The target was a bacterial DUF4358 domain-containing protein: MVLPDEFISNYYGVDVSTLDEYVFSMSETAVSAETIAILKSKDSGSTDALAASLQTVIDQKRSEMENYLPDQFQIVDKSSVHVEGNYVYLVISEHADSISQIILDGIR

The starting binder was a nanobody, numbered sequentially along its chain: QVQLQESGGGLVQAGGSLRLSCAASGRTDGIFSVGWFRQAPGKEREFVATIIWIIDFTYYTDSVKGRFTISRDNAKNTVYLQMNSLKPDDTAVYYCAAIGRKFYFGTSSEDYDYWGQGTQVTVSS

In silico complex, binder last:
Amino acid sequence: MVLPDEFISNYYGVDVSTLDEYVFSMSETAVSAETIAILKSKDSGSTDALAASLQTVIDQKRSEMENYLPDQFQIVDKSSVHVEGNYVYLVISEHADSISQIILDGIR
Amino acid sequence: QVQLQESGGGLVQAGGSLRLSCAASGRTDGIFSVGWFRQAPGKEREFVATIIWIIDFTYYTDSVKGRFTISRDNAKNTVYLQMNSLKPDDTAVYYCAAIGRKFYFGTSSEDYDYWGQGTQVTVSS
Repeated sequence: MVLPDEFISNYYGVDVSTLDEYVFSMSETAVSAETIAILKSKDSGSTDALAASLQTVIDQKRSEMENYLPDQFQIVDKSSVHVEGNYVYLVISEHADSISQIILDGIR
Repeated sequence: QVQLQESGGGLVQAGGSLRLSCAASGRTDGIFSVGWFRQAPGKEREFVATIIWIIDFTYYTDSVKGRFTISRDNAKNTVYLQMNSLKPDDTAVYYCAAIGRKFYFGTSSEDYDYWGQGTQVTVSS
């Protein structure tokens, strides 16, 4: 589901007022860690904070999946937050490498 | 359920331009991205371009980059493919396709959940 602004701000600490555009979408099922977040910051001064906020998504998903859902834990554990220019993005997926490359190529 | 309807195909001379439209209806609030694919006679369906529905993020296959522009008008639930500098190799049936909220974003036809019926584009030399 695409997350509402109040949830993104209150739960993950993403200050949407610092963003030009953003999408933050997560699986609705507790048995899937699948996530796509693409955040376009208004300026580069916010990207470190945004990256830290997206790191909390990874950390929370890792804790939830550890010892219960090994396939999901694996895709979370290999995930990382990416910063490119004013974009901060995160892909949690078994296809994360290809999706992240498409995002990077689209930014450039 | 999402329904997609392409329009705007036709016959055009090499070097010409054509604009395709993809009108979406039904549960369009579930669309994550919309893309265009094409299939030439005797070939596999291939990716052309994609746009994310709620942000202005686009991606193109190399052979159309700089010539084709994908855009969206969310008020009309419509995605466009502006095709400039058309070549005979661009001749194909063009398909509009959409990814729902599966948290998948890609360029393979298997990534797309909803498909239009296709519109023919023919570029004469």

Binding was never measured, and all structures and effects described here are computed predictions.

The first candidate carried Y104F in the binder's CDR3, where the tyrosine had rested against target H95. The prediction was that this replacement left the binder holding the target far less tightly. The variant could not be placed reliably on the target, and the starting design remained the baseline. The tyrosine hydroxyl may have mattered, although no hydrogen bond was identified to explain this.

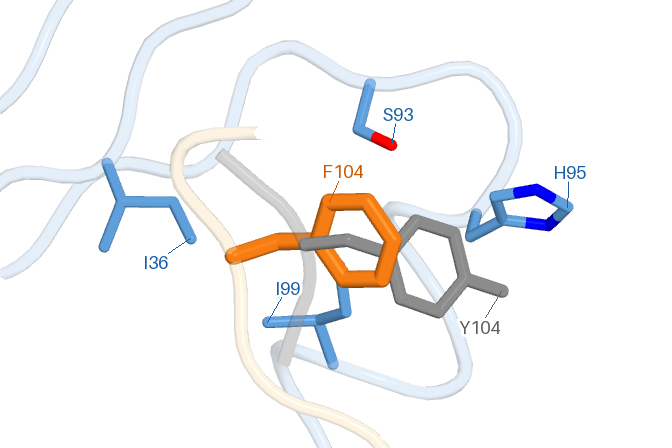
Y104F is shown near target I36, S93, H95 and I99, with the old side chain gray, the new one orange and target residues blue. In every panel, a dashed line is a polar contact in that particular model; only those that persist from model to model count as bonds in the text.

The second candidate combined Y59F in CDR2 with Y104P. Binder Y59 had touched target I102 and D105, and Y104 had touched target H95. Following these replacements, the binder was predicted to bind much more weakly. Again no dependable arrangement emerged, and both were discarded. Proline removes the aromatic ring and constrains the backbone, but its effect could not be separated from the loss of the Y59 hydroxyl.

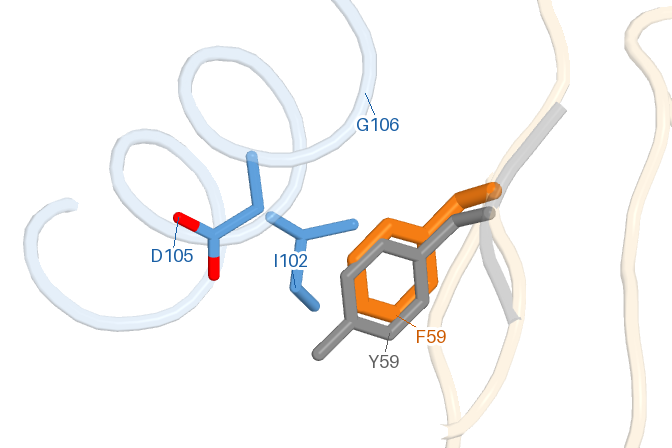
Y59F is shown with target I102, D105 and G106.

F105P replaced a CDR3 ring that lay against the helical target residues I99, I102 and I103. Checked in silico, it looked like a downgrade and was not kept. Proline reached only I102. Binder Y104 and T107 picked up target I99 and I102, respectively, but binder F103 lost target M26, S27 and E34. The small, rigid residue probably covered the hydrophobic patch poorly and disturbed the surrounding loop.

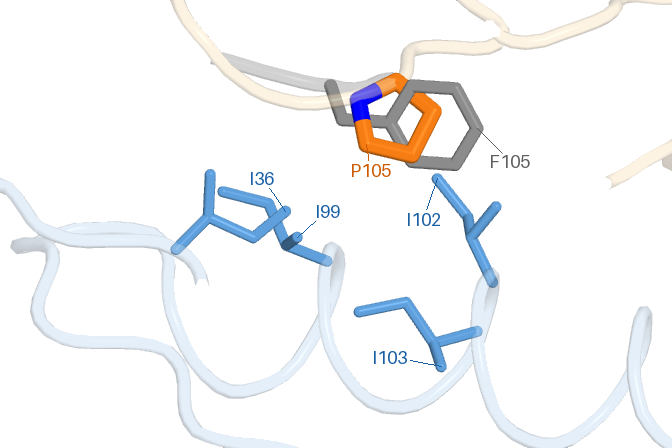
F105P is shown with target I36, I99, I102 and I103.

I55M altered a CDR2 residue that met the target strands at E21, Y22, V23 and I38. When it was introduced into the baseline, predicted binding improved, and the replacement was carried forward. Methionine kept the same partners, while F32 in the binder's CDR1 gained target V23. A longer, unbranched side chain may have settled against this surface more comfortably.

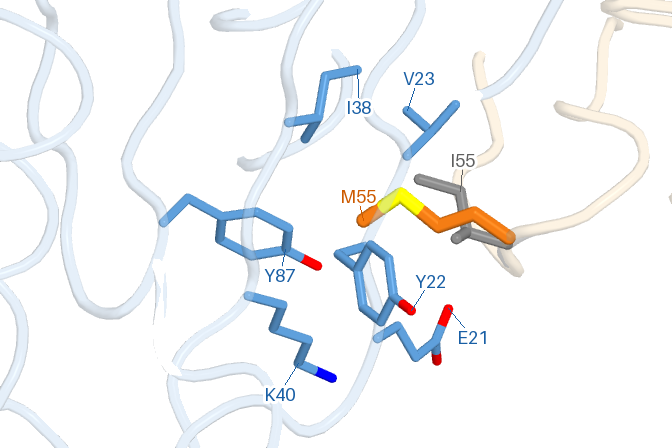
I55M is shown with target E21, Y22, V23 and I38.

On the new baseline, F57I replaced a CDR2 ring that contacted the helical target residues I103, G106 and I107. Its effect on computed binding was to reduce it sharply, so F57 stayed. Isoleucine retained target G106 but exchanged I103 and I107 for I38 and Y87, and binder I54 lost target V2. Glycine leaves a shallow space on a helix, which a broad, flat ring probably filled better than a branched chain.

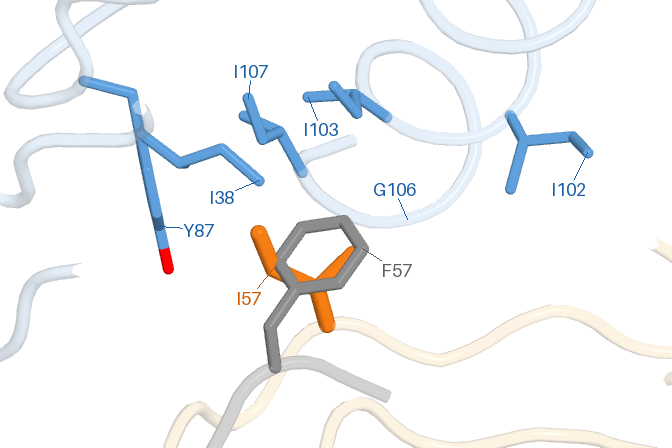
F57I is shown with target I38, Y87, I103, G106 and I107.

Y59N put a short amide in place of the binder tyrosine that lay across target I102 and D105. By prediction, this left the binder attached far less tightly, and it was rejected. Asparagine only grazed I102, and binder F32 lost target V23. The amide presumably lacked both the reach and the nonpolar surface to cover this part of the helix.

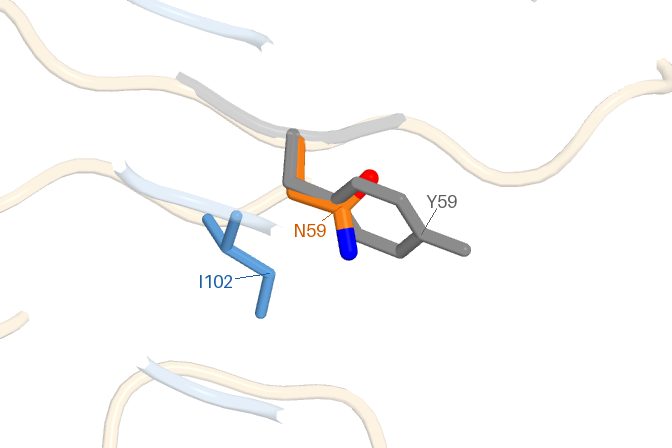
Y59N is shown beside target I102, with the earlier binder superimposed on the candidate's pose.

T107K changed a CDR3 threonine that rested on target I102. Following the replacement, the modelled binder bound more strongly, and it became the baseline. Lysine itself made only glancing contact with I102, while binder F57 gained target Y87 and binder I54 lost target V2. No salt bridge to the lysine appeared, so the benefit may have come from a small adjustment in how the binder sat.

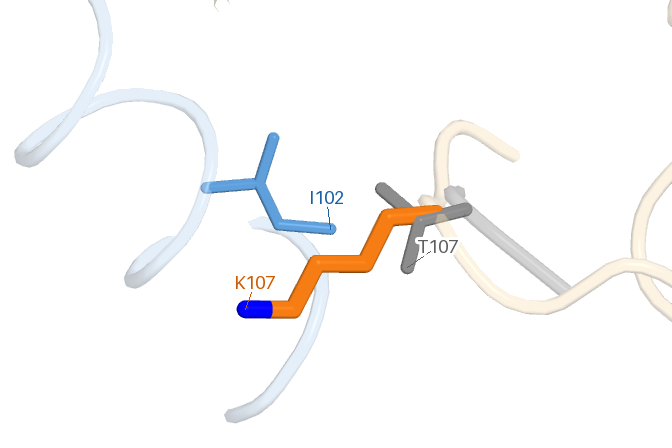
T107K is shown beside target I102.

The next candidate paired I52L in CDR2 with F103L in CDR3. Binder I52 had only brushed target V23 and I38, whereas F103 had contacted target S25, M26, S27, E34 and T35. Evaluated in silico, the pair looked like an upgrade, and both joined M55 and K107 in the baseline.

Binder L52 remained marginal, while L103 gave up target S27 and reached I36. Binder F32 gained target S25, and binder I54 recovered target V2. In exchange, binder K102, Y104 and F105 lost target V2, H95 and I103, respectively. Leucine may have fitted more closely against the target strands, but this comparison alone could not assign the gain to either replacement.

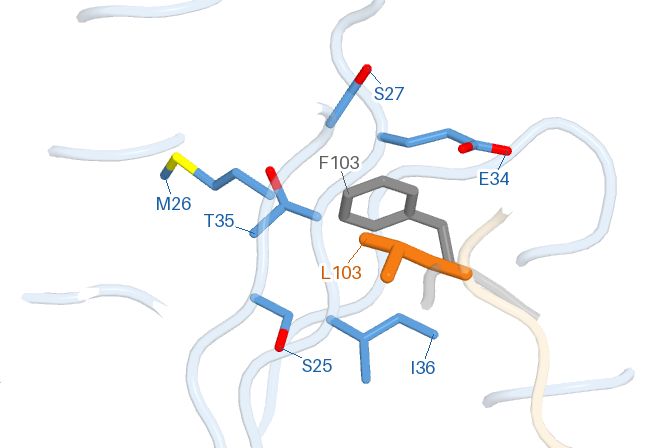
F103L is shown with target S25, M26, S27, E34, T35 and I36.

F57I was then tested in this background, where the binder's ring touched target Y87, I103, G106 and I107. When isoleucine was introduced, predicted binding declined steeply, and the baseline stood. This time no trustworthy placement was obtained. The same decline in two backgrounds suggested that hydrophobicity alone was insufficient at binder position 57.

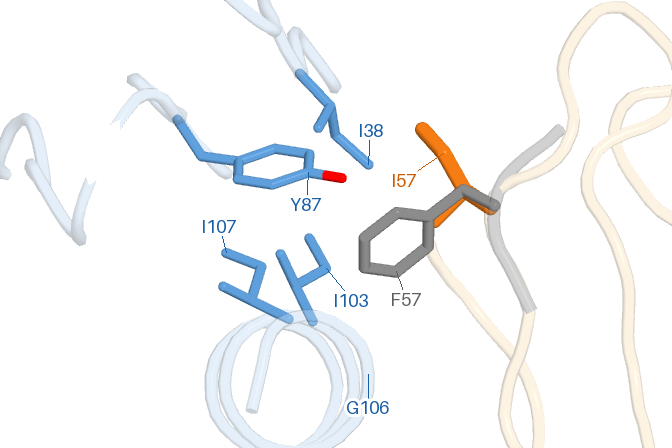
F57I is shown with target I38, Y87, I103, G106 and I107, with the candidate superimposed on the earlier design's pose.

L103F restored the original ring while retaining L52, replacing a leucine that contacted target S25, M26, E34, T35 and I36. Relative to the baseline, the reversion greatly reduced predicted binding and was dropped. Phenylalanine regained target S27 but lost T35 and I36. Binder Y104 and F105 recovered target H95 and I103, whereas binder F32 and K107 lost target S25 and I102. Because only position 103 differed, the leucine evidently mattered here, perhaps because its smaller size let CDR1 and CDR3 approach the strands together.

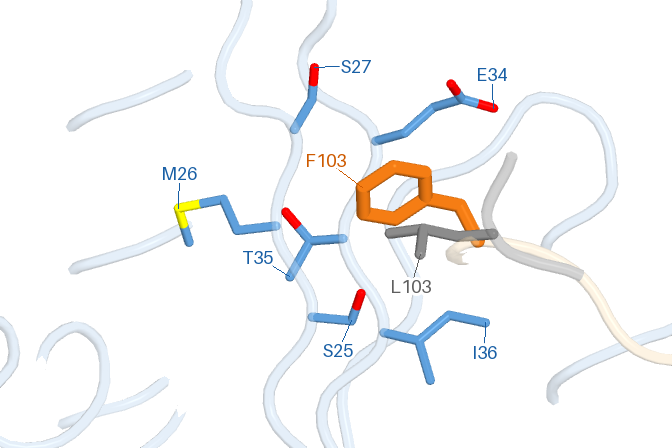
L103F is shown with target S25, M26, S27, E34, T35 and I36.

T58Q lengthened a CDR2 residue that only skimmed target G106. The computed result suggested that the binder held the target about as tightly as before, and threonine was retained. Glutamine likewise scarcely reached G106, while binder Y104 gained target H95 and binder I54 lost target V2. One polar side chain could apparently stand in for another at this peripheral position.

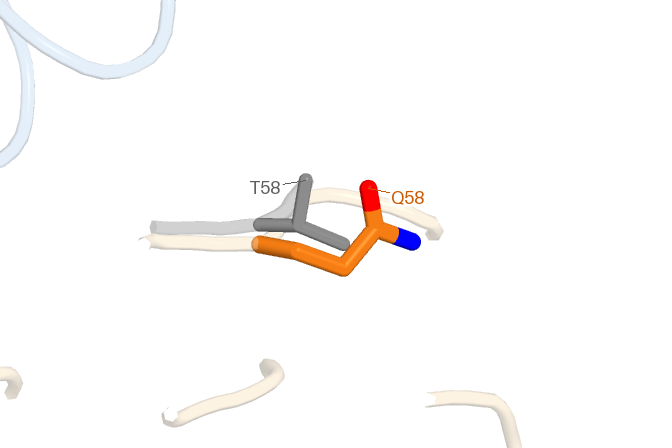
T58Q is shown, with no target residue near enough to be drawn.

I54H introduced an imidazole ring where the binder's isoleucine had met target V2 and V23. Following this replacement, the binder was expected to bind about as strongly as before, and the baseline was unchanged. Histidine kept V2 but lost V23. That contact seemed dispensable, possibly because the neighbouring binder M55 also covered V23.

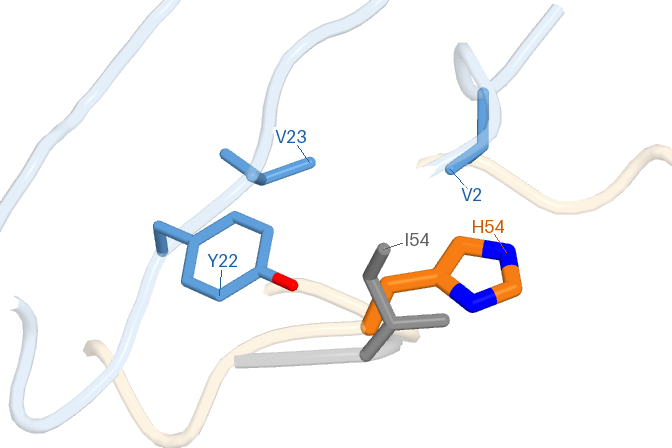
I54H is shown with target V2, Y22 and V23.

M55L exchanged the binder methionine lying against target E21, Y22, V23 and I38 for a branched residue of similar size. In silico, it looked like a large downgrade, and methionine stayed. Leucine touched the same residues, while binder Y104 gained target H95 and binder K107 lost target I102. The local contacts did not explain the decline. Since isoleucine had also fared worse than methionine, however, the site probably favored an unbranched, flexible chain.

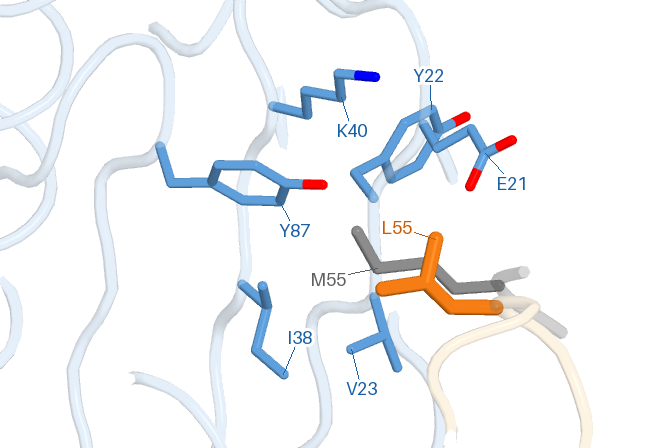
M55L is shown with target E21, Y22, V23 and I38.

T58L placed a hydrophobic side chain at the binder threonine that lightly touched target G106. When it was introduced into the baseline, modelled binding declined sharply, and it was set aside. Leucine remained at the fringe of G106, and no change in contacts accounted for the result. Given that glutamine had been tolerated, the position may have needed a polar residue.

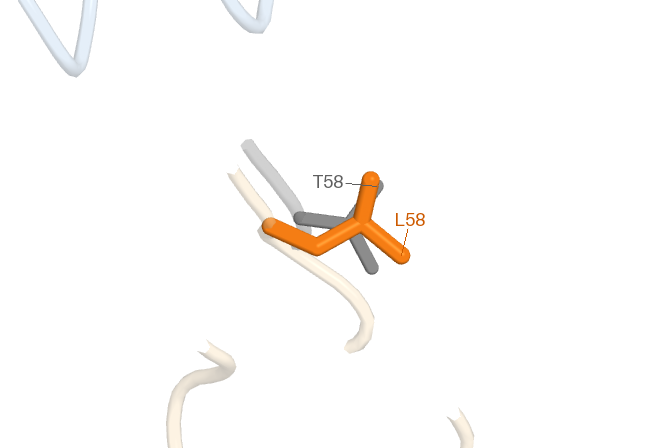
T58L is shown, with no target residue within drawing distance.

F57L substituted leucine for the binder ring that covered target Y87, I103, G106 and I107. Its predicted effect was to reduce binding greatly, and phenylalanine was kept. The binder moved on the target, leaving leucine in faint contact with target S25, E34 and I36, while binder M55 and K107 lost target V23 and I102. The ring probably helped to anchor the binder against the helix.

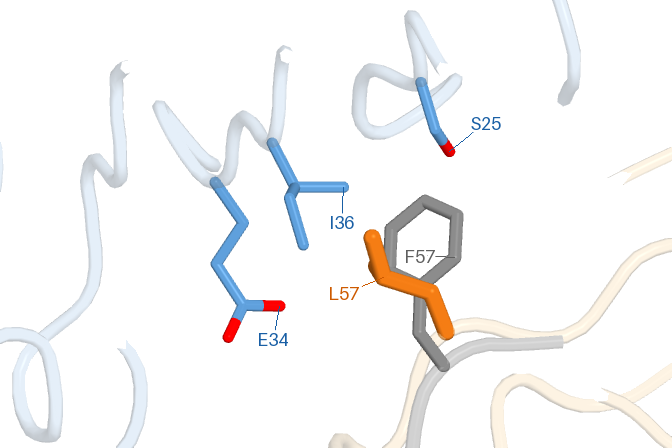
F57L is shown near target S25, E34 and I36, with the earlier binder superimposed on the candidate's pose.

I99V shortened a binder CDR3 residue that had no persistent contact with the target. According to the prediction, it left the binder holding the target more tightly, and it became the baseline. Valine also made no lasting target contact, but binder L103 gained a backbone hydrogen bond to target E34. Trimming one carbon may have let the loop settle into position for that bond.

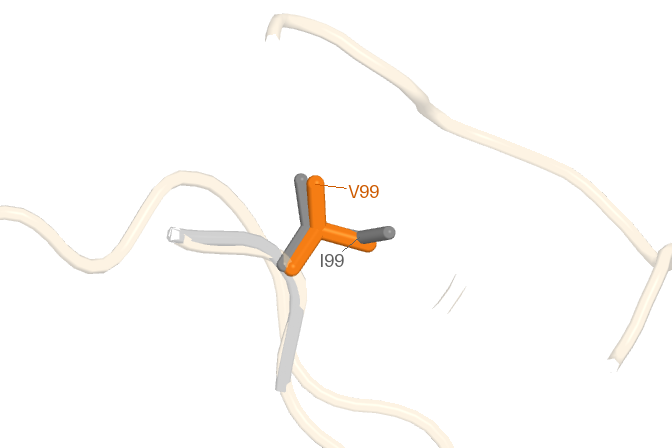
I99V is shown, with no target residue near enough to be drawn.

L103F was tested again alongside V99, replacing the binder leucine that touched target S25, M26, E34, T35 and I36. Following the replacement, the modelled binder bound more weakly, and leucine stayed. Phenylalanine kept those contacts and the hydrogen bond and added target S27, but binder F32 again lost target S25. The larger ring may have gained its contact at the expense of CDR1.

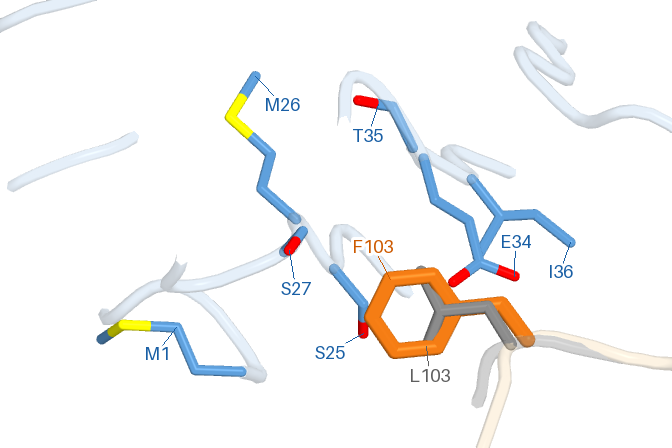
L103F is shown with target M1, S25, M26, S27, E34, T35 and I36.

Another candidate combined M55I with L103F. Binder M55 had contacted target E21, Y22, V23 and I38, and binder L103 had met target S25, M26, E34, T35 and I36. Checked in silico, the pair looked like a large downgrade and was rejected. Isoleucine retained only target Y22 and V23, while phenylalanine traded target T35 for S27 and kept the hydrogen bond. Binder F32 lost target S25, and binder D56 no longer lay close to the like charge of target E21. The decline exceeded that of L103F alone, suggesting that methionine still contributed.

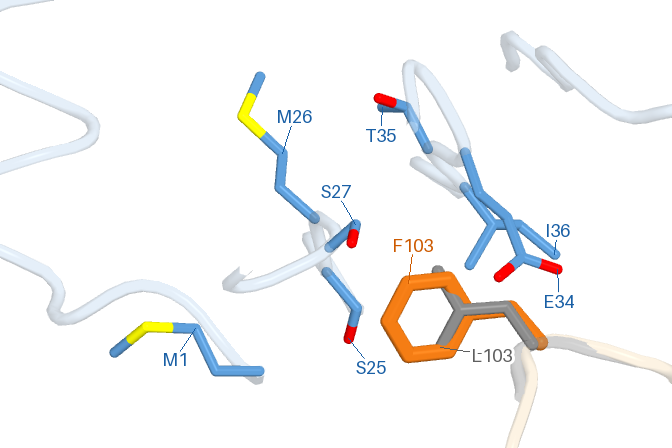
L103F is shown in the double replacement, with target S25, M26, S27, E34, T35 and I36.

The best design carried I52L, I55M, I99V, F103L and T107K, and its sequence was: QVQLQESGGGLVQAGGSLRLSCAASGRTDGIFSVGWFRQAPGKEREFVATILWIMDFTYYTDSVKGRFTISRDNAKNTVYLQMNSLKPDDTAVYYCAAVGRKLYFGKSSEDYDYWGQGTQVTVSS

It was predicted to bind far better than the starting design, with a confidently modelled interface.

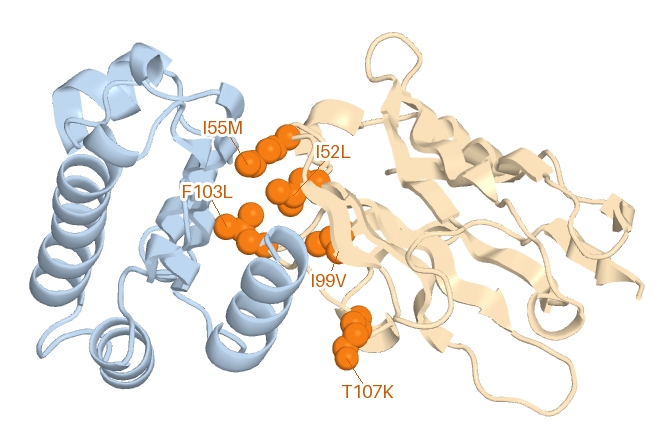
The whole final complex is shown with the target pale blue, the binder pale orange and the side chains that differ from the start as orange spheres.

Overall, the predictions favored a binder that covered both the target's strands and its helix. Against the strands, they preferred flexible methionine at binder position 55 and leucine at 103, the latter with a backbone hydrogen bond to target E34. Binder F32 lay on target S25 and I36, while target E21 made a backbone hydrogen bond with binder D56 and a salt bridge with framework R72. Against the helix, they favored aromatic rings at binder positions 57, 59 and 105, and tyrosine at 104. Valine at binder position 99 and lysine at 107 helped, probably indirectly, whereas 54 tolerated histidine and 58 tolerated glutamine. The predictions argued against branched aliphatic residues at 55 or 57, leucine at 58, a short amide at 59, phenylalanine at 103 or 104, and proline at 105.